# Side-chain swaps in a minibinder against a bacterial NTF2 family protein

The target is a bacterial protein of the nuclear transport factor 2 (NTF2) family, possibly one domain of it.

Target sequence: MGAAENKQLIRDMFAELSKGNAQAFLGNMADNVRFTIIGTTKFSGTFNGKPELVNKVLTPLTSQLEGGLTITVDNLIAEGDCVVMQGRGKSTTKAGKSYNNTYCQVFRIANGKVQEITEYLDTELVTAAFGK

Starting 63-residue minibinder: MTMEELLEFLIRNASTDEQRRFAQLSLKIYREMKAEMEGDPEEHKAYEELQVKFFKIAFPDLM

Co-folded model of the target and the binder:
Amino acid sequence: MGAAENKQLIRDMFAELSKGNAQAFLGNMADNVRFTIIGTTKFSGTFNGKPELVNKVLTPLTSQLEGGLTITVDNLIAEGDCVVMQGRGKSTTKAGKSYNNTYCQVFRIANGKVQEITEYLDTELVTAAFGK
Amino acid sequence: MTMEELLEFLIRNASTDEQRRFAQLSLKIYREMKAEMEGDPEEHKAYEELQVKFFKIAFPDLM
């Protein structure tokens, strides 16, 4: 698939996520997707496959938020099999603190599915919001 | 039904090896997270509720 088609896939994924459709968002990932969050925070690491991503990242993170996390996509840049998403999060922790991170996520796409995601973000903000 | 009973049900009834591995790993991770959430019943409840939502995605034929 070409870069324009890959960019559209990522655009559609985040459009569905903005509607609350986590099923569509996850459904565009390969079952063995590799997800990396940079740094040494409590959420940092490399997670192999949807079960690790769901159980070790998505569920623990969202369980600590009031009302979920909203992602605003500011820019999409595509080249070859990669798409870069630059965006902003808006959320509130259950302790009532704002958690509004800034993201750069690099997606690698093959066979019409996301194969790898590397997430770059403000790691200091993660620790300030959720502890070590 | 406890979360562990639900996960054991999903393991027994999975239609594919992929679904079975998903449920097996989810059970292993749930036990680790349960220990980490000891003493915080609100966090534990929120975790379980969100897990069920993801199980509906992963096991549409059983949930």

The site is mostly helical. The target offers nonpolar side chains at Leu26, Pro51, Val54 and Leu58, polar ones at Asn55, Thr59 and Ser63, and charges at Lys50, Glu52 and Lys56, with Asp31 in a loop. The binder faces it with helices 2 and 3.

All structures and outcomes here are computed, not measured, with each effect resting on how a structure prediction rates the interface. Every swap is in the binder, and each mutant is built on and compared with the reference, the best design so far.

## 1. p.Phe54Ile

Predicted affinity falls with p.Phe54Ile, in helix 3. The original ring rests against the target's Leu26, Val54 and Leu58, which a shorter, branched side chain may cover poorly. The mutant cannot be placed reliably, so its contacts are unknown, and the start remains the reference.

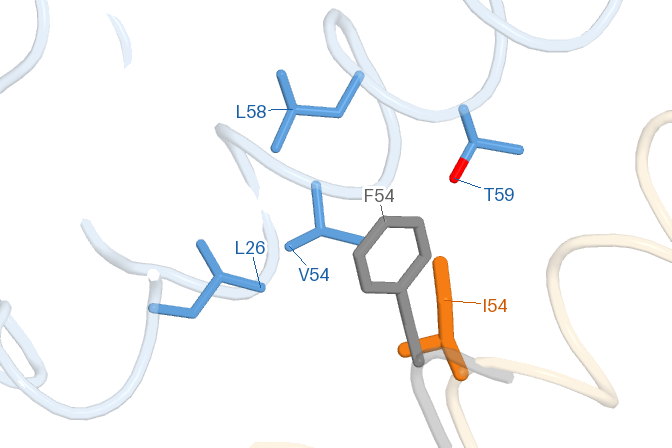
The p.Phe54Ile swap, with the old side chain in gray, the new one in orange, and target Leu26, Val54, Leu58 and Thr59 in blue. The close-ups each come from a single predicted structure, whose polar contacts are dashed; the discussion ignores those that don't recur across predictions.

## 2. p.Phe22Ile

In helix 2, p.Phe22Ile comes out behind in the prediction. Phenylalanine lies against the target's Lys50 and Pro51, while isoleucine yields no trustworthy binding geometry. Aromatic faces stack well on proline, so hydrophobicity alone may be insufficient here.

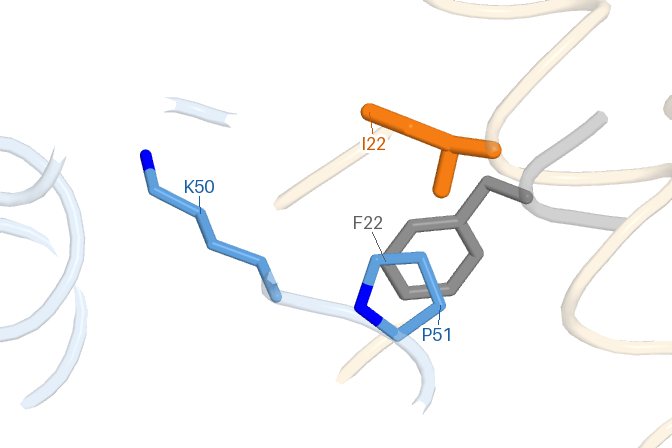
The p.Phe22Ile swap beside target Lys50 and Pro51.

## 3. p.Phe22Asp

The p.Phe22Asp mutant is predicted to bind worse. Aspartate could in principle pair with the target's Lys50, but no dependable model of the complex emerges. Giving up the ring's contact with target Lys50 and Pro51 is the likely cost.

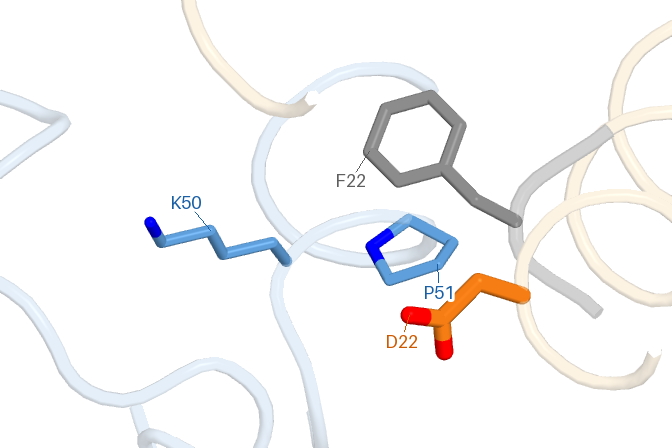
Target Lys50 and Pro51 near p.Phe22Asp.

## 4. p.Leu25Ala and p.Gln51Leu

Together, p.Leu25Ala in helix 2 and p.Gln51Leu in helix 3 give a large predicted gain and become the reference. Alanine keeps leucine's contact with target Pro51. Binder position 51 trades a hydrogen bond to target Asn55 for packing against target Thr59, and the binder's Phe22 now also reaches target Val54. The helices may seat more snugly, but neither swap can be credited alone.

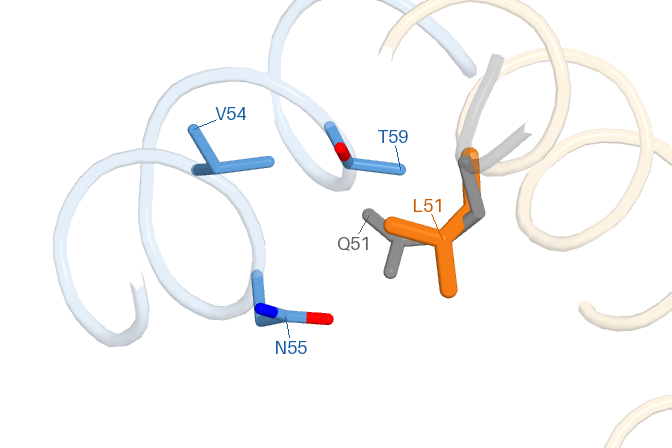
The p.Gln51Leu swap with target Val54, Asn55 and Thr59.

## 5. p.Ile29Leu

With p.Ile29Leu, in helix 2, predicted affinity is lower. Both isomers touch the target's Pro51, Glu52, Asn55 and Lys56, so the contacts do not explain the difference. Isoleucine's branching may simply fit this surface more closely.

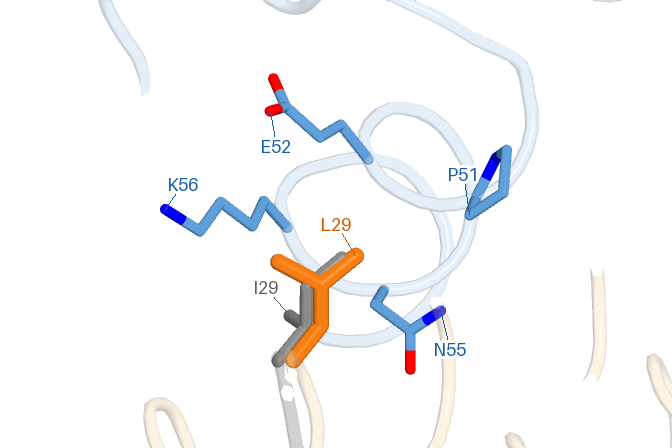
The p.Ile29Leu swap among target Pro51, Glu52, Asn55 and Lys56.

## 6. p.Phe55Met

The helix 3 swap p.Phe55Met comes out ahead in the prediction and is kept. Phenylalanine only grazes the target's Asn55, and methionine has no consistent partner on the target. No new contact accounts for the result, which may be indirect.

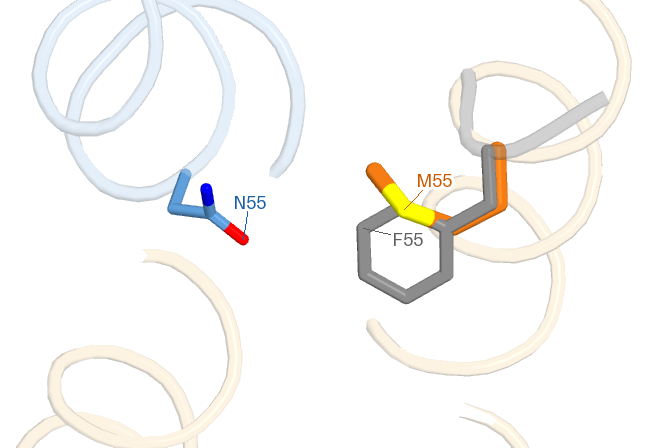
The binder's p.Phe55Met swap near target Asn55.

## 7. p.Ala58Phe

Predicted affinity rises sharply with p.Ala58Phe, in helix 3. Alanine makes no lasting contact, whereas the ring reaches the target's Leu26, Lys50 and Val54, and the binder's Ile57 picks up target Ala22. The added bulk probably covers nonpolar surface that alanine leaves open. This mutant becomes the reference.

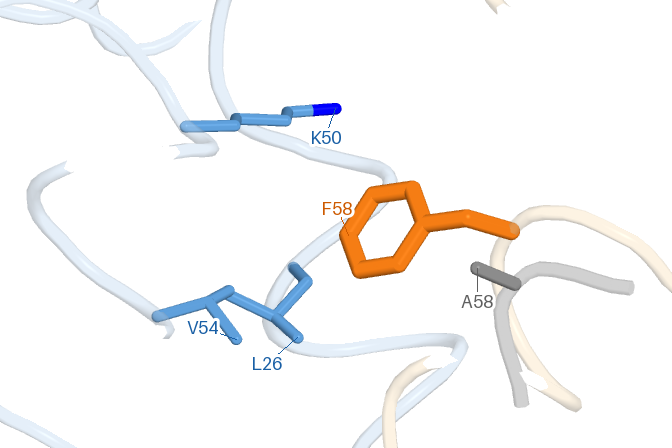
Target Leu26, Lys50 and Val54 around p.Ala58Phe.

## 8. p.Leu51Gln

Restoring glutamine with p.Leu51Gln leaves predicted affinity about the same. In the current reference, leucine only brushes the target's Val54, Asn55 and Thr59, while glutamine recovers the hydrogen bond to that asparagine. Leucine stays, although this hints that mutant 4 may owe more to p.Leu25Ala.

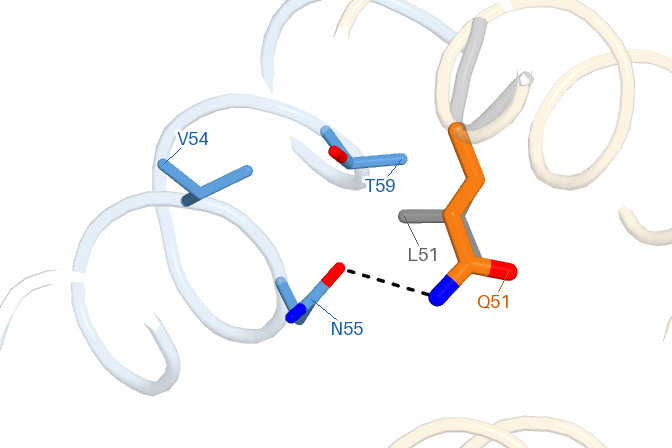
The p.Leu51Gln swap beside target Val54, Asn55 and Thr59.

## 9. p.Glu18Ser

In helix 2, p.Glu18Ser draws level in the prediction and is not kept. Glutamate sits against the target's Asp31, acid beside acid, while serine hardly reaches it. Any relief of repulsion may be small, or offset by the lost contact.

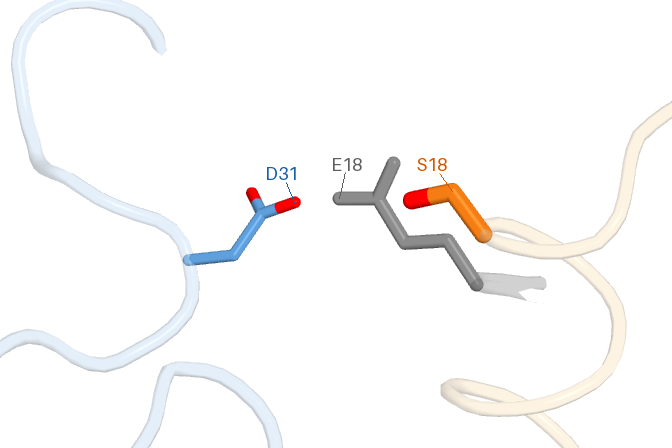
The p.Glu18Ser swap near target Asp31.

## 10. p.Ile29Gln

A large predicted loss follows p.Ile29Gln. Glutamine retains isoleucine's contacts with the target's Asn55 and Lys56 but loses those with Pro51 and Glu52. Although much of this patch is polar, it seems to favor a compact hydrophobe against its carbon atoms.

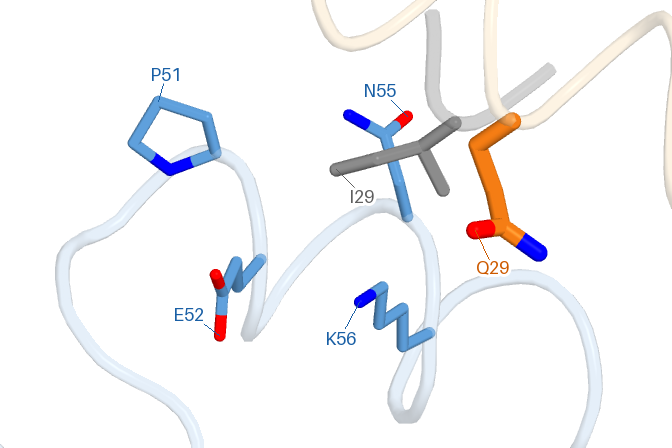
Target Pro51, Glu52, Asn55 and Lys56 around p.Ile29Gln.

## 11. p.Phe54Tyr

Predicted affinity is essentially unchanged by p.Phe54Tyr. Either ring meets the target's Leu26, Val54, Leu58 and Thr59. Set beside the isoleucine mutant, this suggests that the ring matters and the hydroxyl is merely tolerated. The reference keeps phenylalanine.

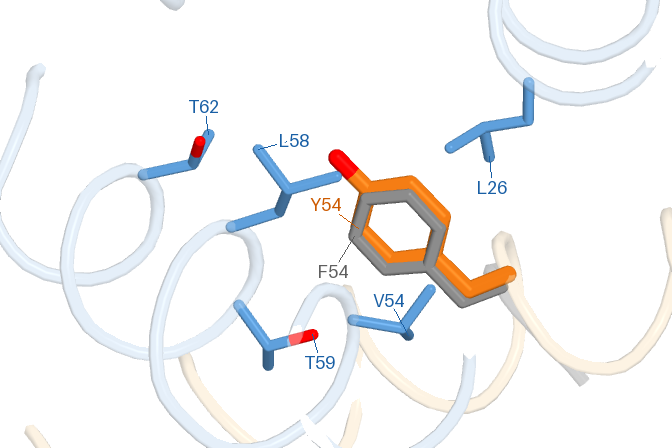
The p.Phe54Tyr swap with target Leu26, Val54, Leu58, Thr59 and Thr62.

## 12. p.Phe22Leu

The p.Phe22Leu mutant is predicted to bind far worse. Where the ring spans the target's Lys50, Pro51 and Val54, leucine holds only the proline. The binder's Phe58 also loses target Leu26, so the ring at position 22 may help seat other parts of the interface.

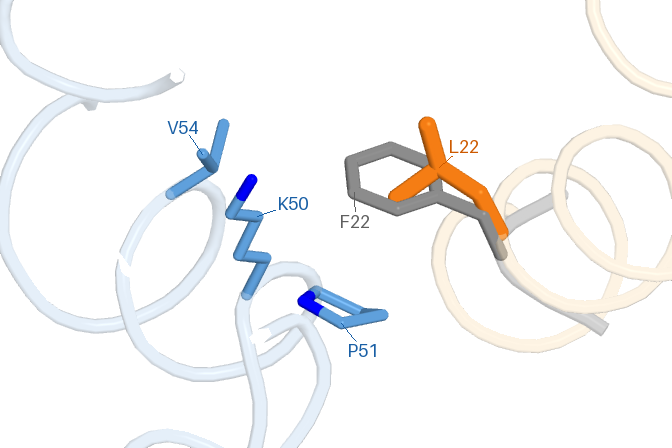
The p.Phe22Leu swap beside target Lys50, Pro51 and Val54.

## 13. p.Ser26Asp

With p.Ser26Asp, in helix 2, predicted affinity falls. Both side chains form a hydrogen bond to the target's Asn55. Elsewhere, binder Met33 gains target Lys56, and binder Glu18 no longer rests against target Asp31. These shifts give no clear explanation, though partly burying a charge could be costly.

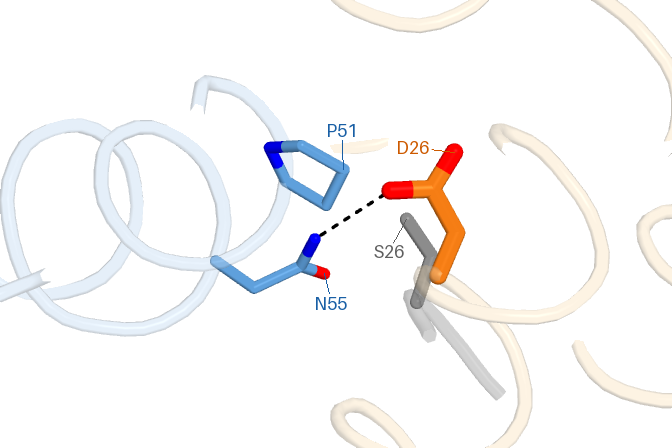
Target Pro51 and Asn55 near p.Ser26Asp.

## 14. p.Phe22Ile and p.Phe54Leu

The double swap of p.Phe22Ile and p.Phe54Leu comes out far behind in the prediction. Of the two rings' partners, Ile22 keeps only target Pro51, and Leu54 only target Val54. Binder Phe58 loses target Leu26, and extra packing and hydrogen bonding between binder Tyr47 and target Asn55 do not compensate. Reduced nonpolar coverage is the likely cause, but each swap's share is unknown.

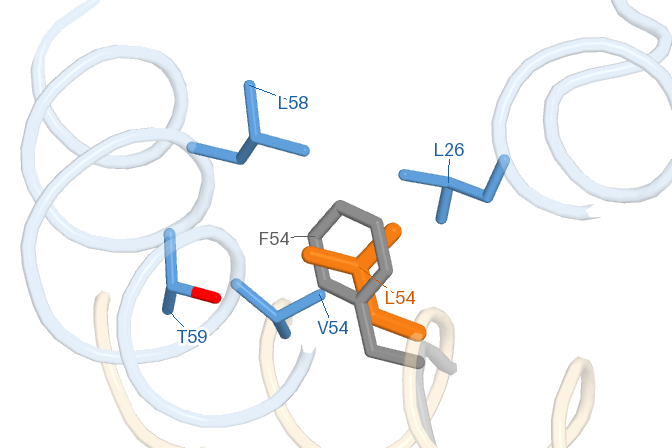
The p.Phe54Leu swap with target Leu26, Val54, Leu58 and Thr59.

## 15. p.Ile29Arg

Predicted affinity is much lower with p.Ile29Arg. Arginine keeps the target's Asn55 but gives up its Pro51, Glu52 and Lys56. Binder Ala25 and Met33 lose target Pro51 and Pro60, respectively, and binder Tyr47 loses its hydrogen bond to the backbone of target Asn55 while gaining contact with target Ser63. The long, charged side chain appears to disturb the surrounding fit.

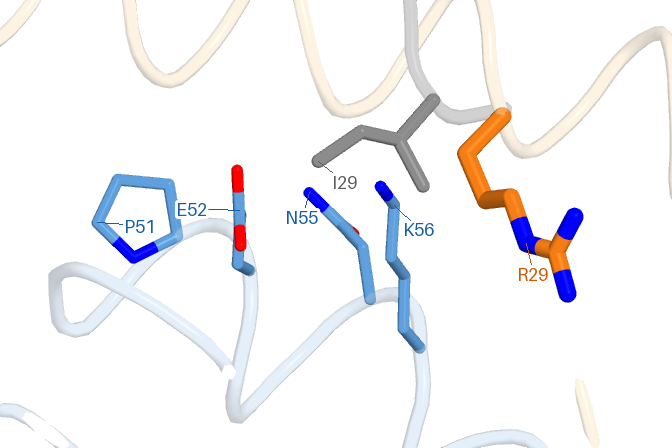
The p.Ile29Arg swap among target Pro51, Glu52, Asn55 and Lys56.

## 16. p.Leu50Ser

In helix 3, p.Leu50Ser brings a predicted gain and joins the reference. Leucine lies against the target's Thr59, Thr62 and Ser63; serine lets go of Thr62 but adds a hydrogen bond to the backbone of Ser63. Binder Leu51 settles onto target Thr59, while binder Met33 and Ile57 lose target Pro60 and Ala22, respectively. A small hydroxyl side chain plausibly suits this polar end of the site.

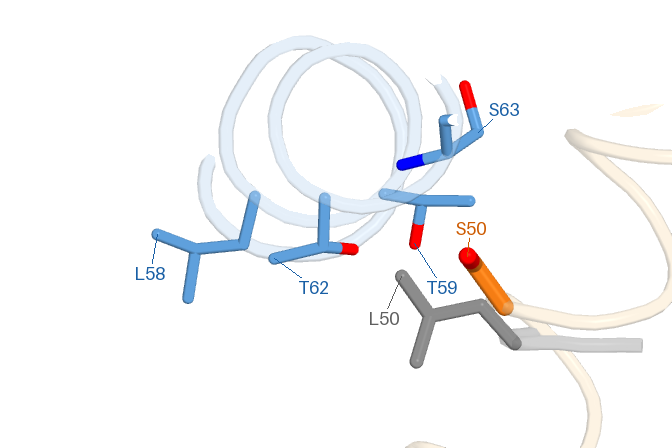
Target Leu58, Thr59, Thr62 and Ser63 around p.Leu50Ser.

## 17. p.Phe58Leu

The p.Phe58Leu mutant is predicted to bind about as well as the reference, which stands. Of the target's Leu26, Lys50 and Val54, leucine retains only the valine. Binder Phe54 loses target Leu26, while binder Ile57 regains target Ala22. A hydrophobe that reaches further than alanine may be enough here, aromatic or not.

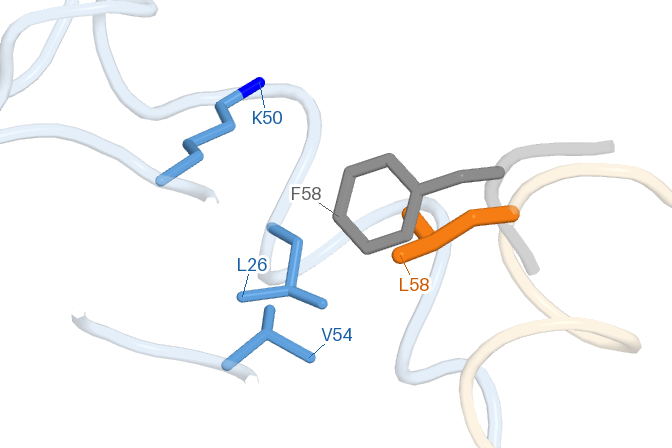
The p.Phe58Leu swap beside target Leu26, Lys50 and Val54.

## 18. p.Ser26His and p.Phe58Gln

Combining p.Ser26His with p.Phe58Gln produces a predicted loss. Histidine preserves the hydrogen bond to the target's Asn55 and adds contact with its Pro51 and Val54, but glutamine only skims the target's Leu26, Lys50 and Val54. Binder Phe22 and Leu51 lose target Val54 and Thr59, respectively, although binder Tyr47 gains a hydrogen bond to target Asn55. Crowding by histidine, weaker nonpolar coverage by glutamine, or both could be responsible.

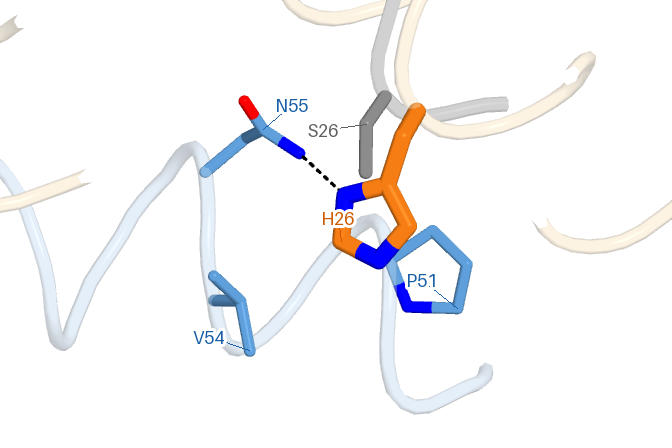
The p.Ser26His swap with target Pro51, Val54 and Asn55.

## 19. p.Phe54Tyr

On the reference that now carries Ser50, p.Phe54Tyr again makes little difference to predicted affinity. Tyrosine keeps the target's Val54, Leu58 and Thr59, though this time it misses Leu26. Either aromatic ring seems to serve, and phenylalanine stays.

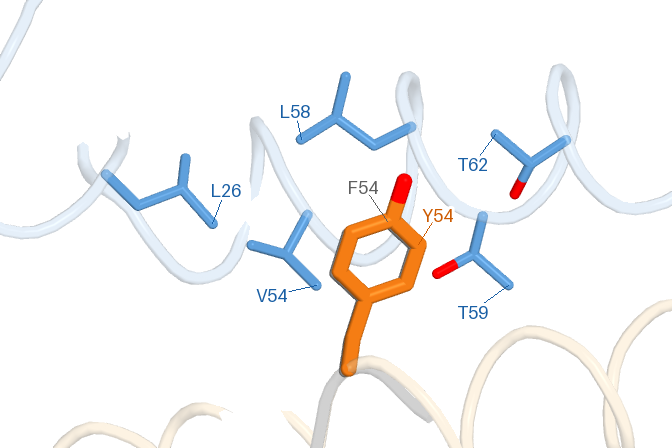
Target Leu26, Val54, Leu58, Thr59 and Thr62 around p.Phe54Tyr.

## What this target wants from a binder

The best design is mutant 16, which carries p.Leu25Ala, p.Leu50Ser, p.Gln51Leu, p.Phe55Met and p.Ala58Phe. It is predicted to bind far better than the start, and its interface is modelled with confidence.

Final sequence: MTMEELLEFLIRNASTDEQRRFAQASLKIYREMKAEMEGDPEEHKAYEESLVKFMKIFFPDLM

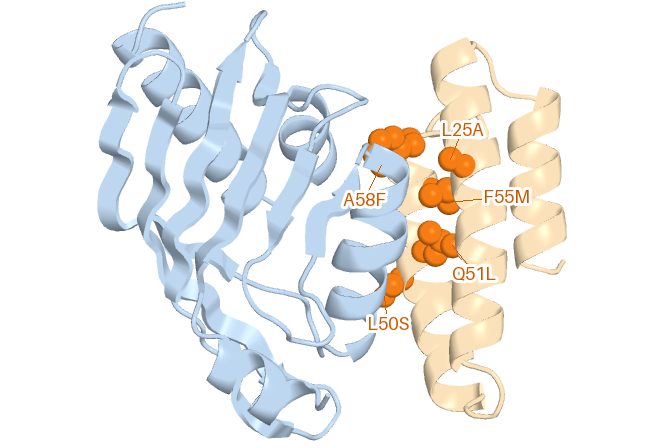
The final complex, with the target in pale blue, the binder in pale orange and the side chains that differ from the start as orange spheres.

The predictions favor a nonpolar interface carried by binder positions 22, 29, 54 and 58. Position 22 does best with phenylalanine over the target's Lys50, Pro51 and Val54, and position 29 with isoleucine against its Pro51, Glu52, Asn55 and Lys56. Position 54 takes phenylalanine or tyrosine on the target's Val54, Leu58 and Thr59, while position 58 takes phenylalanine or leucine reaching target Val54.

Around that core, the favored design has hydrogen bonds from Ser26 to target Asn55, from Tyr47 to that asparagine's backbone, and from Ser50 to the backbone of target Ser63. Methionine is preferred to phenylalanine at binder position 55, and alanine at 25 is supported only as part of a pair. Binder position 51 accepts leucine or glutamine, and position 18 glutamate or serine.

The binder swaps to avoid, by these predictions, are isoleucine, leucine or aspartate at 22, isoleucine at 54, aspartate at 26, and leucine or especially glutamine or arginine at 29.